Minibinder design against E285

The binder covered a mostly helical surface of the bacterial protein E285, formed by its N-terminal helix, an acidic stretch in the middle of the chain and an aromatic-rich helix near the C-terminus. The 86-residue starting design faced it mainly with helices 1 and 3.

Target sequence: MNGIKALAASLNDLHQQMVLAYTPIVQDIIQSGSQDVQEIEHTLDHLLTCAGHPQGLLLFKSLCRHYYGIDPAAAAQHVHFYREWYEDQESEVRRSG

Starting binder sequence: QLSRSERILSILARQVILIASLIAKARSLGLPSAAAVIQTKFNAILSSSAPAATKAKALIKVTKEIEELAEEEEEEEEEEEKKKKN

The predicted pose of the binder on its target:
Amino acid sequence: MNGIKALAASLNDLHQQMVLAYTPIVQDIIQSGSQDVQEIEHTLDHLLTCAGHPQGLLLFKSLCRHYYGIDPAAAAQHVHFYREWYEDQESEVRRSG
Amino acid sequence: QLSRSERILSILARQVILIASLIAKARSLGLPSAAAVIQTKFNAILSSSAPAATKAKALIKVTKEIEELAEEEEEEEEEEEKKKKN
Repeated sequence: MNGIKALAASLNDLHQQMVLAYTPIVQDIIQSGSQDVQEIEHTLDHLLTCAGHPQGLLLFKSLCRHYYGIDPAAAAQHVHFYREWYEDQESEVRRSG
Repeated sequence: QLSRSERILSILARQVILIASLIAKARSLGLPSAAAVIQTKFNAILSSSAPAATKAKALIKVTKEIEELAEEEEEEEEEEEKKKKN
């Protein structure tokens, strides 16, 4: 029988676990003014997998803004990856078409 | 400096873990039909010859479909409750 609502709740819980884990990491990077490119890029790559969840997207955007002050071209590449994974179906079809 | 290919593989690996975890949760909640449907989609995506980027997008779409179906079911239940007077 079917528990589509239970599946959606489970998915939300999995995304929230990722958000909880990364919130203090992102806050520490931004508040310290960190320029540790390896850590920033690693964190952005992980956040991308929960960026379909609203709180994950907020963390992703915040860290991209910080990274833009360090390497704007690299930060833009991460934003373009987000769009490719999450926004591409309707927008890309219209632009390609 | 990570290559585009390395980022795509990292995204795919993490989506594989997410969907595998969701299937396990569905089974532990006593939802074998839902678990089987997702397992079938998961296996078909992974066994295909599609590029890693295509597989990652397909796994992300599975999660969006679950959310959309749950929202549709909630809307239908609210409409049925309002119409019980008839």

All structures were computed, and every statement about binding is a prediction from a modelled interface, not a measurement. Each mutant was made from the best design so far, the incumbent, and compared with it. Changed residues always belong to the binder, and their contact partners to the target.

Mutant 1. Glutamine went in place of Arg4, which lay against target Phe81 from helix 1 and formed a salt bridge with Glu84. The predicted affinity trailed the incumbent's by a wide margin. Gln4 kept the Phe81 contact but lost the bridge, suggesting that a positive charge suited this acidic neighbourhood.

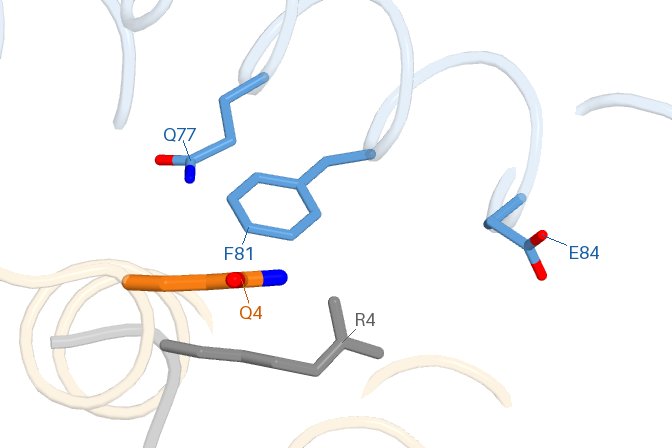
Glutamine in place of Arg4 near Gln77, Phe81 and Glu84, with the old side chain gray, the new one orange and target residues blue. Only one of the repeated predictions is pictured each time, with dashes for its possible hydrogen bonds; some don't hold up in repeat predictions, and the text doesn't count them.

Mutant 2. Leucine went in place of Arg7 (helix 1), and threonine in place of Ala70 (helix 3). Arg7 had paired with target Glu41 and Asp45 and touched His78 and Phe81, while Ala70 sat against Ile4 and Lys5. The interface was predicted to bind far worse. No reliable bound structure emerged; either a hydrocarbon among acids or crowding at position 70 could have been responsible.

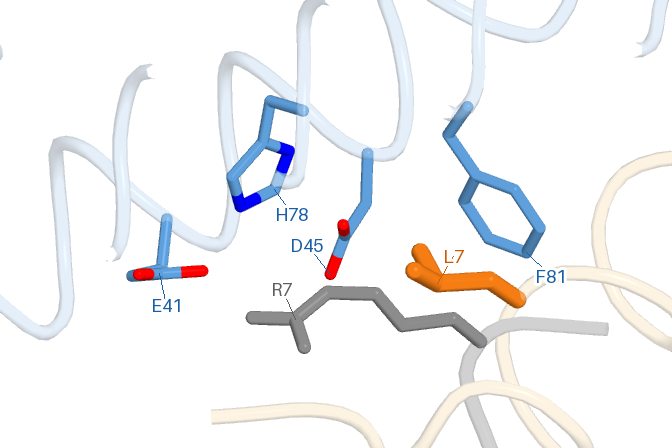
Leucine in place of Arg7, with target Glu41, Asp45, His78 and Phe81.

Mutant 3. Helix 3 received isoleucine in place of Ala56, which touched target Trp85, and alanine in place of Lys61, which had no steady partner. The binder was expected to grip more tightly, and became the incumbent. Ile56 stayed on Trp85 and Ala61 only grazed Gln89. Fuller coverage of the tryptophan ring may have helped, though neither change was tested alone. Binder Arg4 lost its Glu84 bridge, so that pairing appeared dispensable here.

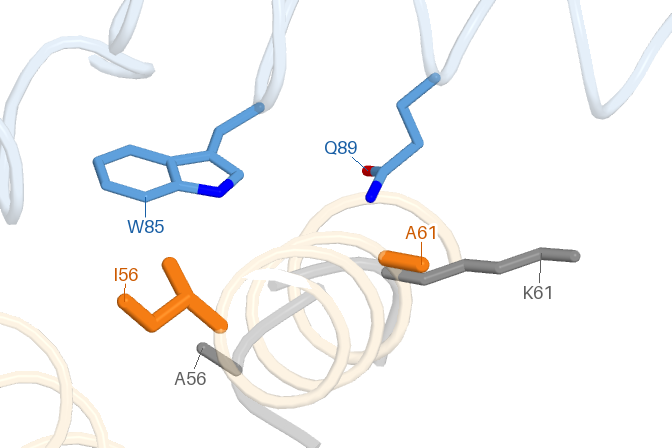
Isoleucine in place of Ala56 and alanine in place of Lys61, with target Trp85 and Gln89.

Mutant 4. Helix 1 took asparagine in place of Arg7, then paired with target Glu41, and tyrosine in place of Ala26, which just brushed target Leu7. The prediction classed this mutant as strongly affinity-reducing. It could not be placed on the target with confidence, leaving no contacts to distinguish the lost charge from the added bulk.

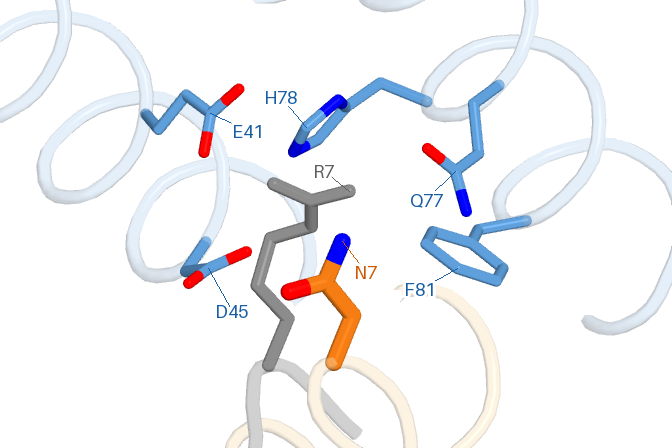
Asparagine in place of Arg7, with target Glu41, Asp45, His78 and Phe81.

Mutant 5. The changes were histidine in place of Arg4, serine in place of Arg14 (helix 1) and histidine in place of Lys57 (helix 3). The old residues had touched, respectively, target Gln77, His46 (with a hydrogen bond), and Trp85 and Gln89. The computed affinity fell short of the incumbent's. His4 hydrogen-bonded to Gln77 and met Phe81, Ser14 left His46 for Thr49, and His57 kept only Trp85. Shorter reach and reduced positive charge were both plausible causes.

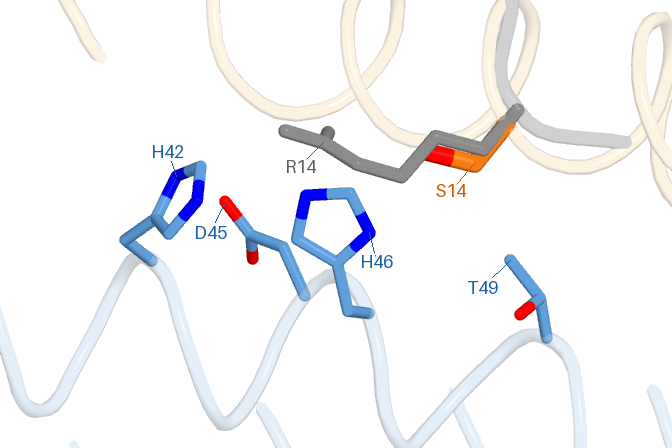
Serine in place of Arg14, with target His42, Asp45, His46 and Thr49.

Mutant 6. Asparagine went in place of Ile11 (helix 1), which rested on target Asp45, Phe81 and Trp85, and arginine in place of Ile66 (helix 3), which met Leu7 and Ala8. Modelled binding was far worse, and no dependable complex was obtained. Both changes put polar groups against largely nonpolar surface, so either might have disrupted it.

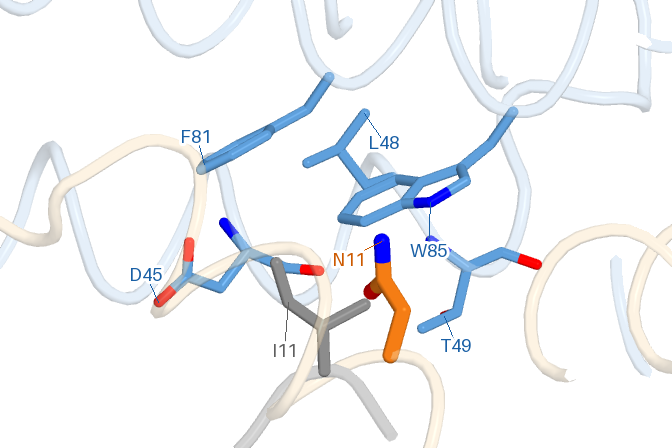
Asparagine in place of Ile11, laid onto the earlier design's pose, with target Asp45, Leu48, Phe81 and Trp85.

Mutant 7. This mutant had glycine in place of Arg7, tyrosine in place of Lys57 and glutamine in place of Glu67 (helix 3). The old residues had contacted, in turn, target Glu41, Trp85 and Gln89, and Leu11. The predicted grip was about as tight as the incumbent's, which was retained. Gly7 scarcely reached Asp45, Tyr57 lay on Trp85 and Gln67 kept Leu11. Binder Arg4 now bridged to Glu41 and Asp45, perhaps compensating for the missing arginine.

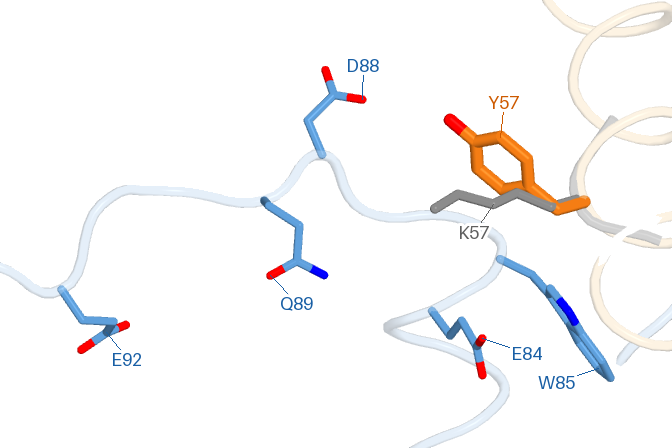
Tyrosine in place of Lys57, with target Glu84, Trp85, Asp88 and Gln89.

Mutant 8. Helix 3 took valine in place of Ala58, which made no lasting target contact, and leucine in place of Glu77, which formed a salt bridge with target Lys5. The mutant was predicted to be affinity-reducing. Neither new side chain held on to the target, and binder Glu73 also left Lys5. The lost charge pair was the likelier cause, though it was not isolated.

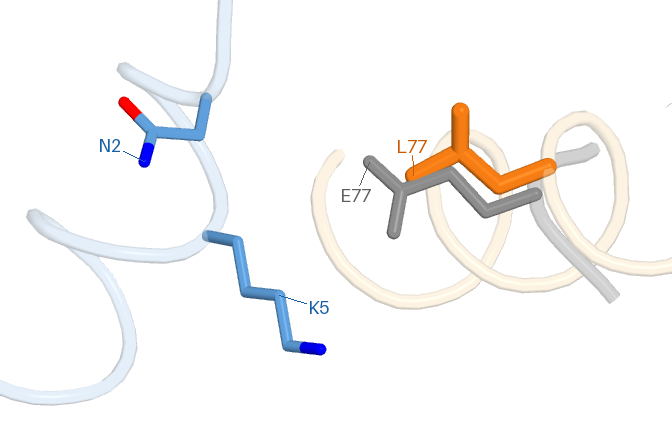
Leucine in place of Glu77, with target Asn2 and Lys5.

Mutant 9. Valine went in place of Ile60, which lay against target Trp85 and Tyr86 from helix 3. The predicted affinity exceeded the incumbent's, and the change was carried forward. Val60 kept both partners, and binder Arg7 gained contact with Phe81. Removing one carbon may have let the binder settle more comfortably against the aromatic rings.

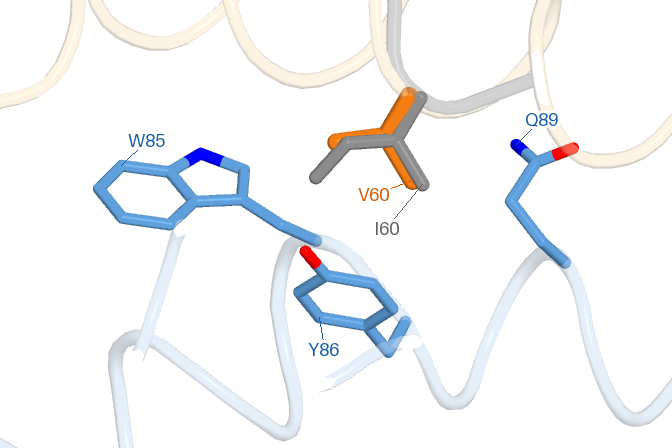
Valine in place of Ile60, with target Trp85, Tyr86 and Gln89.

Mutant 10. The changes were glutamine in place of Arg7, phenylalanine in place of Gln15 (helix 1) and arginine in place of Ala58. Arg7 had bridged to target Glu41 and Asp45 and touched His78 and Phe81, Gln15 had only skimmed Thr49 and Tyr86, and Ala58 had no regular partner. The interface was computed to bind better, making this the incumbent. Gln7 hydrogen-bonded to Asp45 and His78 and kept Phe81, Phe15 nestled against Leu48, Thr49 and Tyr86, and Arg58 found no partner. Filling an underused hydrophobic patch and forming neutral hydrogen bonds could both have contributed.

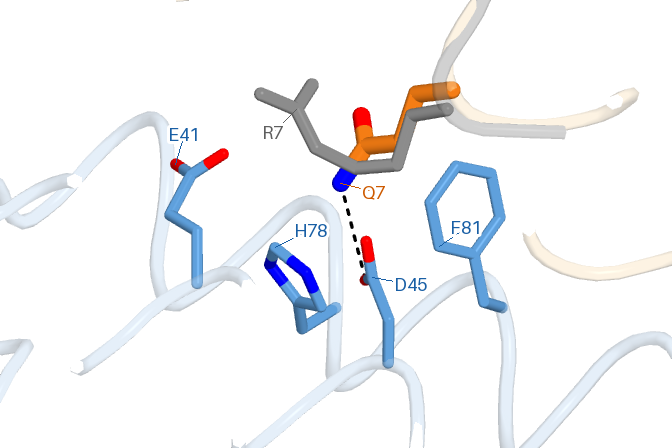
Glutamine in place of Arg7, with target Glu41, Asp45, His78 and Phe81.

Mutant 11. Tyrosine went in place of Phe15, which sat among target Leu48, Thr49 and Tyr86. The binder was expected to hold the target more loosely. Tyr15 kept Thr49 and hydrogen-bonded to Tyr86, but no longer met Leu48. Accommodating the hydroxyl apparently cost more in nonpolar contact than the new bond returned.

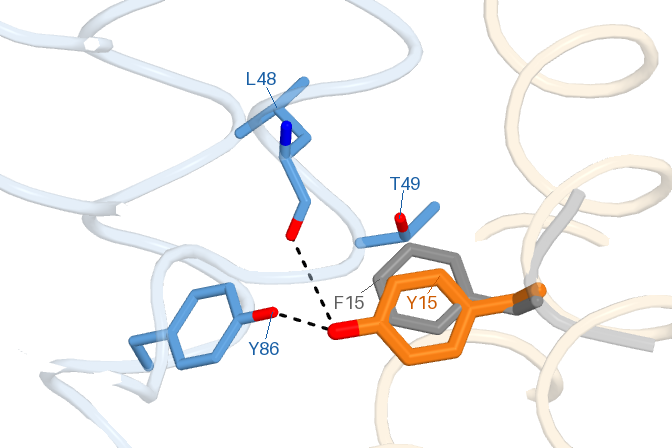
Tyrosine in place of Phe15, with target Leu48, Thr49 and Tyr86.

Mutant 12. This mutant had glutamine in place of Arg14, phenylalanine in place of Leu22 (helix 1) and asparagine in place of Lys64 (helix 3). Arg14 had touched target Asp45 and hydrogen-bonded to His46; Leu22 had met Leu7, Ser10, Leu11 and Leu14; Lys64 had lain along Tyr86. The predicted classification was affinity-reducing. Gln14 kept the His46 bond without Asp45, Phe22 lost Ser10, and Asn64 left Tyr86 and only brushed Gln89. Every site gave something up, so no single cause stood out.

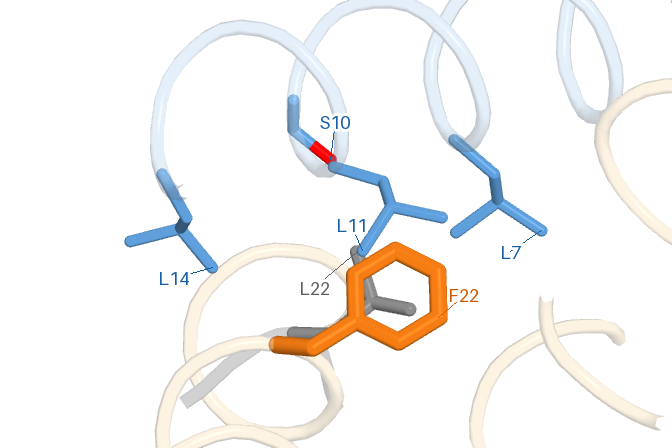
Phenylalanine in place of Leu22, with target Leu7, Ser10, Leu11 and Leu14.

Mutant 13. Glutamate went in place of Leu22, which was surrounded by target Leu7, Ser10, Leu11 and Leu14. The modelled affinity was lower than the incumbent's. Glu22 hydrogen-bonded to Ser10 and the Leu11 backbone but lost Leu14, and binder Glu74 lost a salt bridge to Lys5. Those hydrogen bonds probably did not repay the cost of burying a charge among leucines.

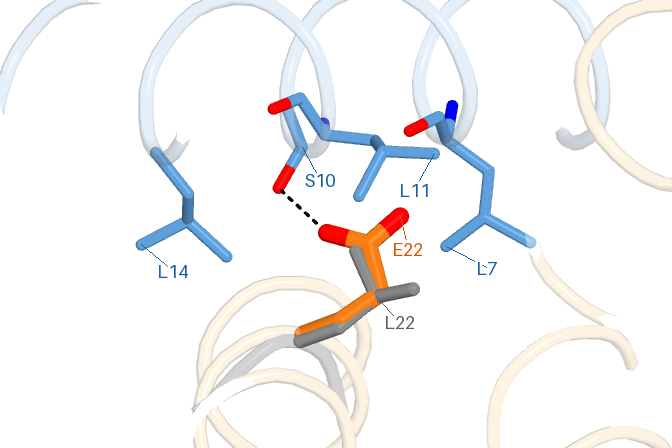
Glutamate in place of Leu22, with target Leu7, Ser10, Leu11 and Leu14.

Mutant 14. Arginine went in place of Lys25 (helix 1), which touched target Ser10 and paired with Asp13, and serine in place of Ala53 (helix 3), whose backbone hydrogen-bonded to Trp85. The interface was predicted to bind no differently, and the incumbent stayed. Arg25 added Leu14 and a hydrogen bond to Gln17, while Ser53 added bonds to Glu84 and Trp85. Such bonds may merely have replaced bonds to water.

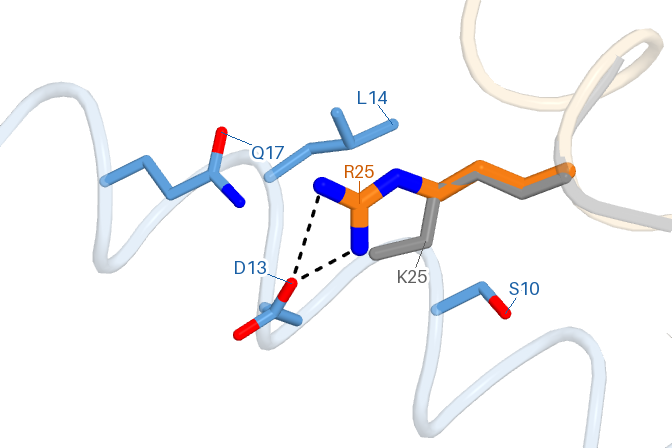
Arginine in place of Lys25, with target Ser10, Asp13, Leu14 and Gln17.

Mutant 15. Isoleucine went in place of Leu31, a loop residue in faint contact with target Gly3 and Ala6. The expected grip matched the incumbent's, and the change was not kept. Ile31 rested on Ala6 and Leu7, but firmer contact at this edge seemed to matter little.

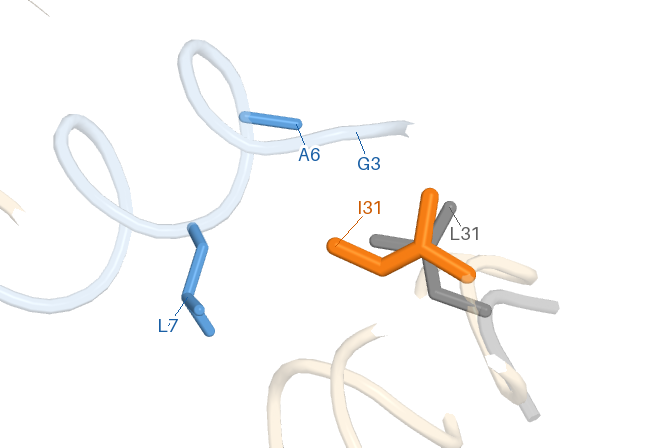
Isoleucine in place of Leu31, with target Gly3, Ala6 and Leu7.

Mutant 16. Glutamine went in place of Ala70, which sat against target Ile4 and Lys5. The prediction marked the change as affinity-reducing. Gln70 kept Lys5 but traded Ile4 for Ala8, and binder Glu73 lost Lys5. The helices probably approached too closely here for a larger side chain, which would also fit the threonine in mutant 2.

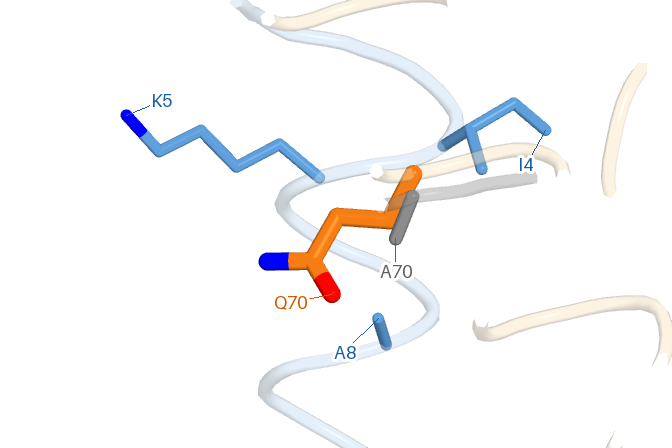
Glutamine in place of Ala70, with target Ile4, Lys5 and Ala8.

Mutant 17. Helix 3 took methionine in place of Ile56, which touched target Trp85, and isoleucine in place of Thr63, which touched Leu11. The computed affinity lay far below the incumbent's. Both new residues kept those partners, although binder Ala53 and Arg4 lost their hydrogen bonds to Trp85 and Gln77. The contacts did not readily explain so large a drop.

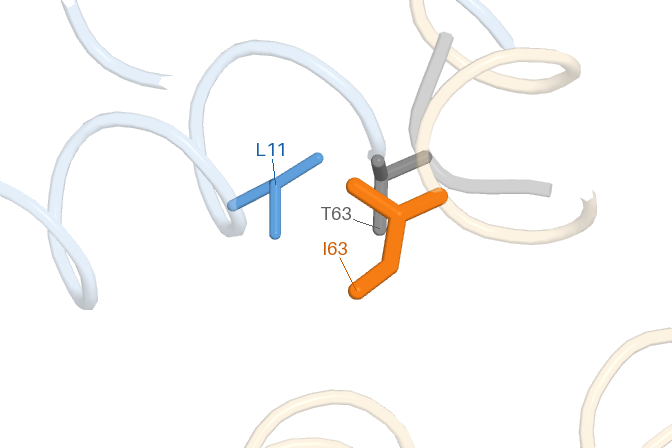
Isoleucine in place of Thr63, with target Leu11.

Mutant 18. Helix 3 received threonine in place of Ala53, phenylalanine in place of Val60 and leucine in place of Glu73. Ala53 had bonded to target Trp85 through its backbone, Val60 had met Trp85 and Tyr86, and Glu73 had met Ile4 and Lys5. Predicted binding was much worse, with no trustworthy bound arrangement. Crowding by Phe60 would agree with the earlier preference for valine over isoleucine, but the other changes could not be excluded.

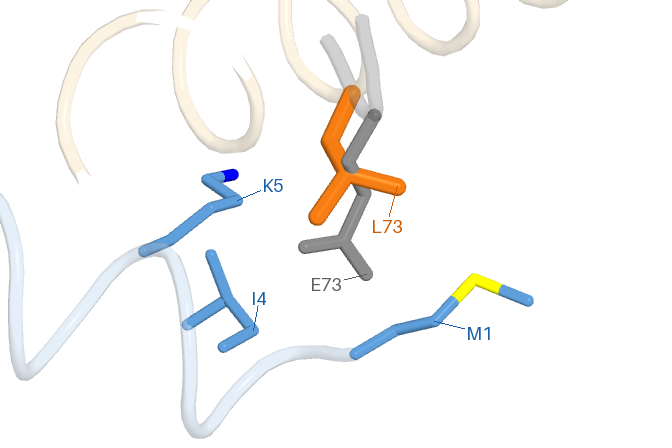
Leucine in place of Glu73, with target Met1, Ile4 and Lys5.

Mutant 19. The changes were histidine in place of Gln7, leucine in place of Arg14 and methionine in place of Ile56. Gln7 had hydrogen-bonded to target Asp45 and His78, Arg14 had touched Asp45 and bonded to His46, and Ile56 had met Trp85. The binder was expected to grip about as tightly as the incumbent, which remained. His7 bonded to Glu41 and Asp45, Leu14 kept its neighbours without the hydrogen bond, and Met56 stayed on Trp85. Tolerance of Met56 here pointed toward Ile63 as the problem in mutant 17, although compensation was possible.

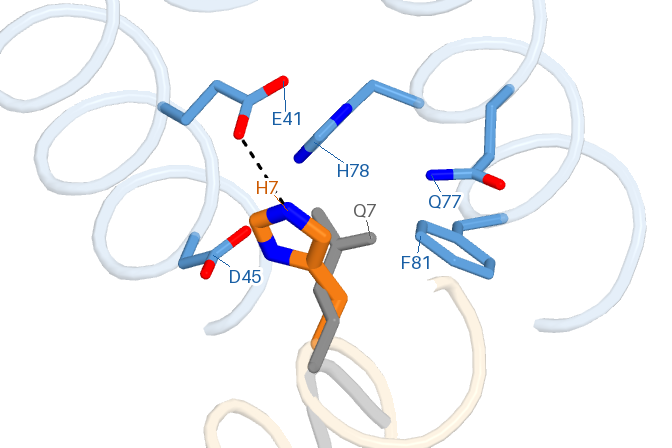
Histidine in place of Gln7, with target Glu41, Asp45, His78 and Phe81.

The best design overall was mutant 10, predicted to bind far better than the start, with a confidently modelled interface. It differed from the start at Gln7, Phe15, Ile56, Arg58, Val60 and Ala61.

Final binder sequence: QLSRSEQILSILARFVILIASLIAKARSLGLPSAAAVIQTKFNAILSSSAPAATKIKRLVAVTKEIEELAEEEEEEEEEEEKKKKN

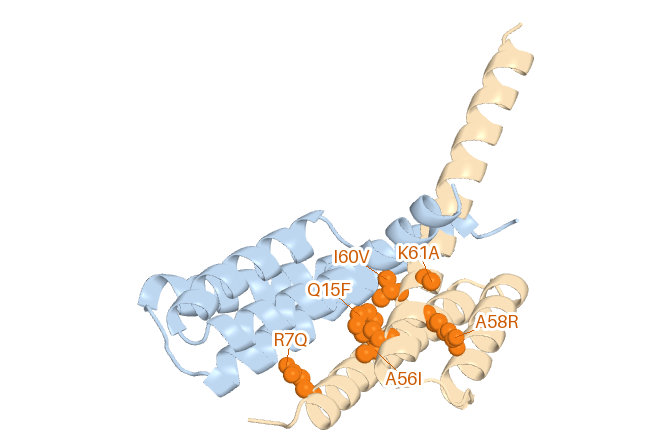
The final complex, with the target pale blue, the binder pale orange and the side chains that differ from the start as orange spheres.

The predictions favored well-fitted nonpolar side chains on two target patches. Around target Leu48, Phe81, Trp85 and Tyr86, the binder used Ile11, Phe15, Ile56 and Val60, with phenylalanine preferred to tyrosine at 15 and valine to isoleucine at 60. Along target Ile4, Leu7, Leu11 and Leu14, they favored Leu22 and a small Ala70; Thr63 and Ile66 also appeared worth keeping, though they were only changed in combination.

Around these patches, the predictions favored arginine at binder position 4 and probably an acid at 77, facing target Lys5. Position 7 did not need a charge, and glutamine or histidine could hydrogen-bond to target Asp45. They argued against polar or charged groups in the hydrophobic patches and against extra bulk at 60 and 70, and additional hydrogen bonds alone did not reliably improve predicted binding.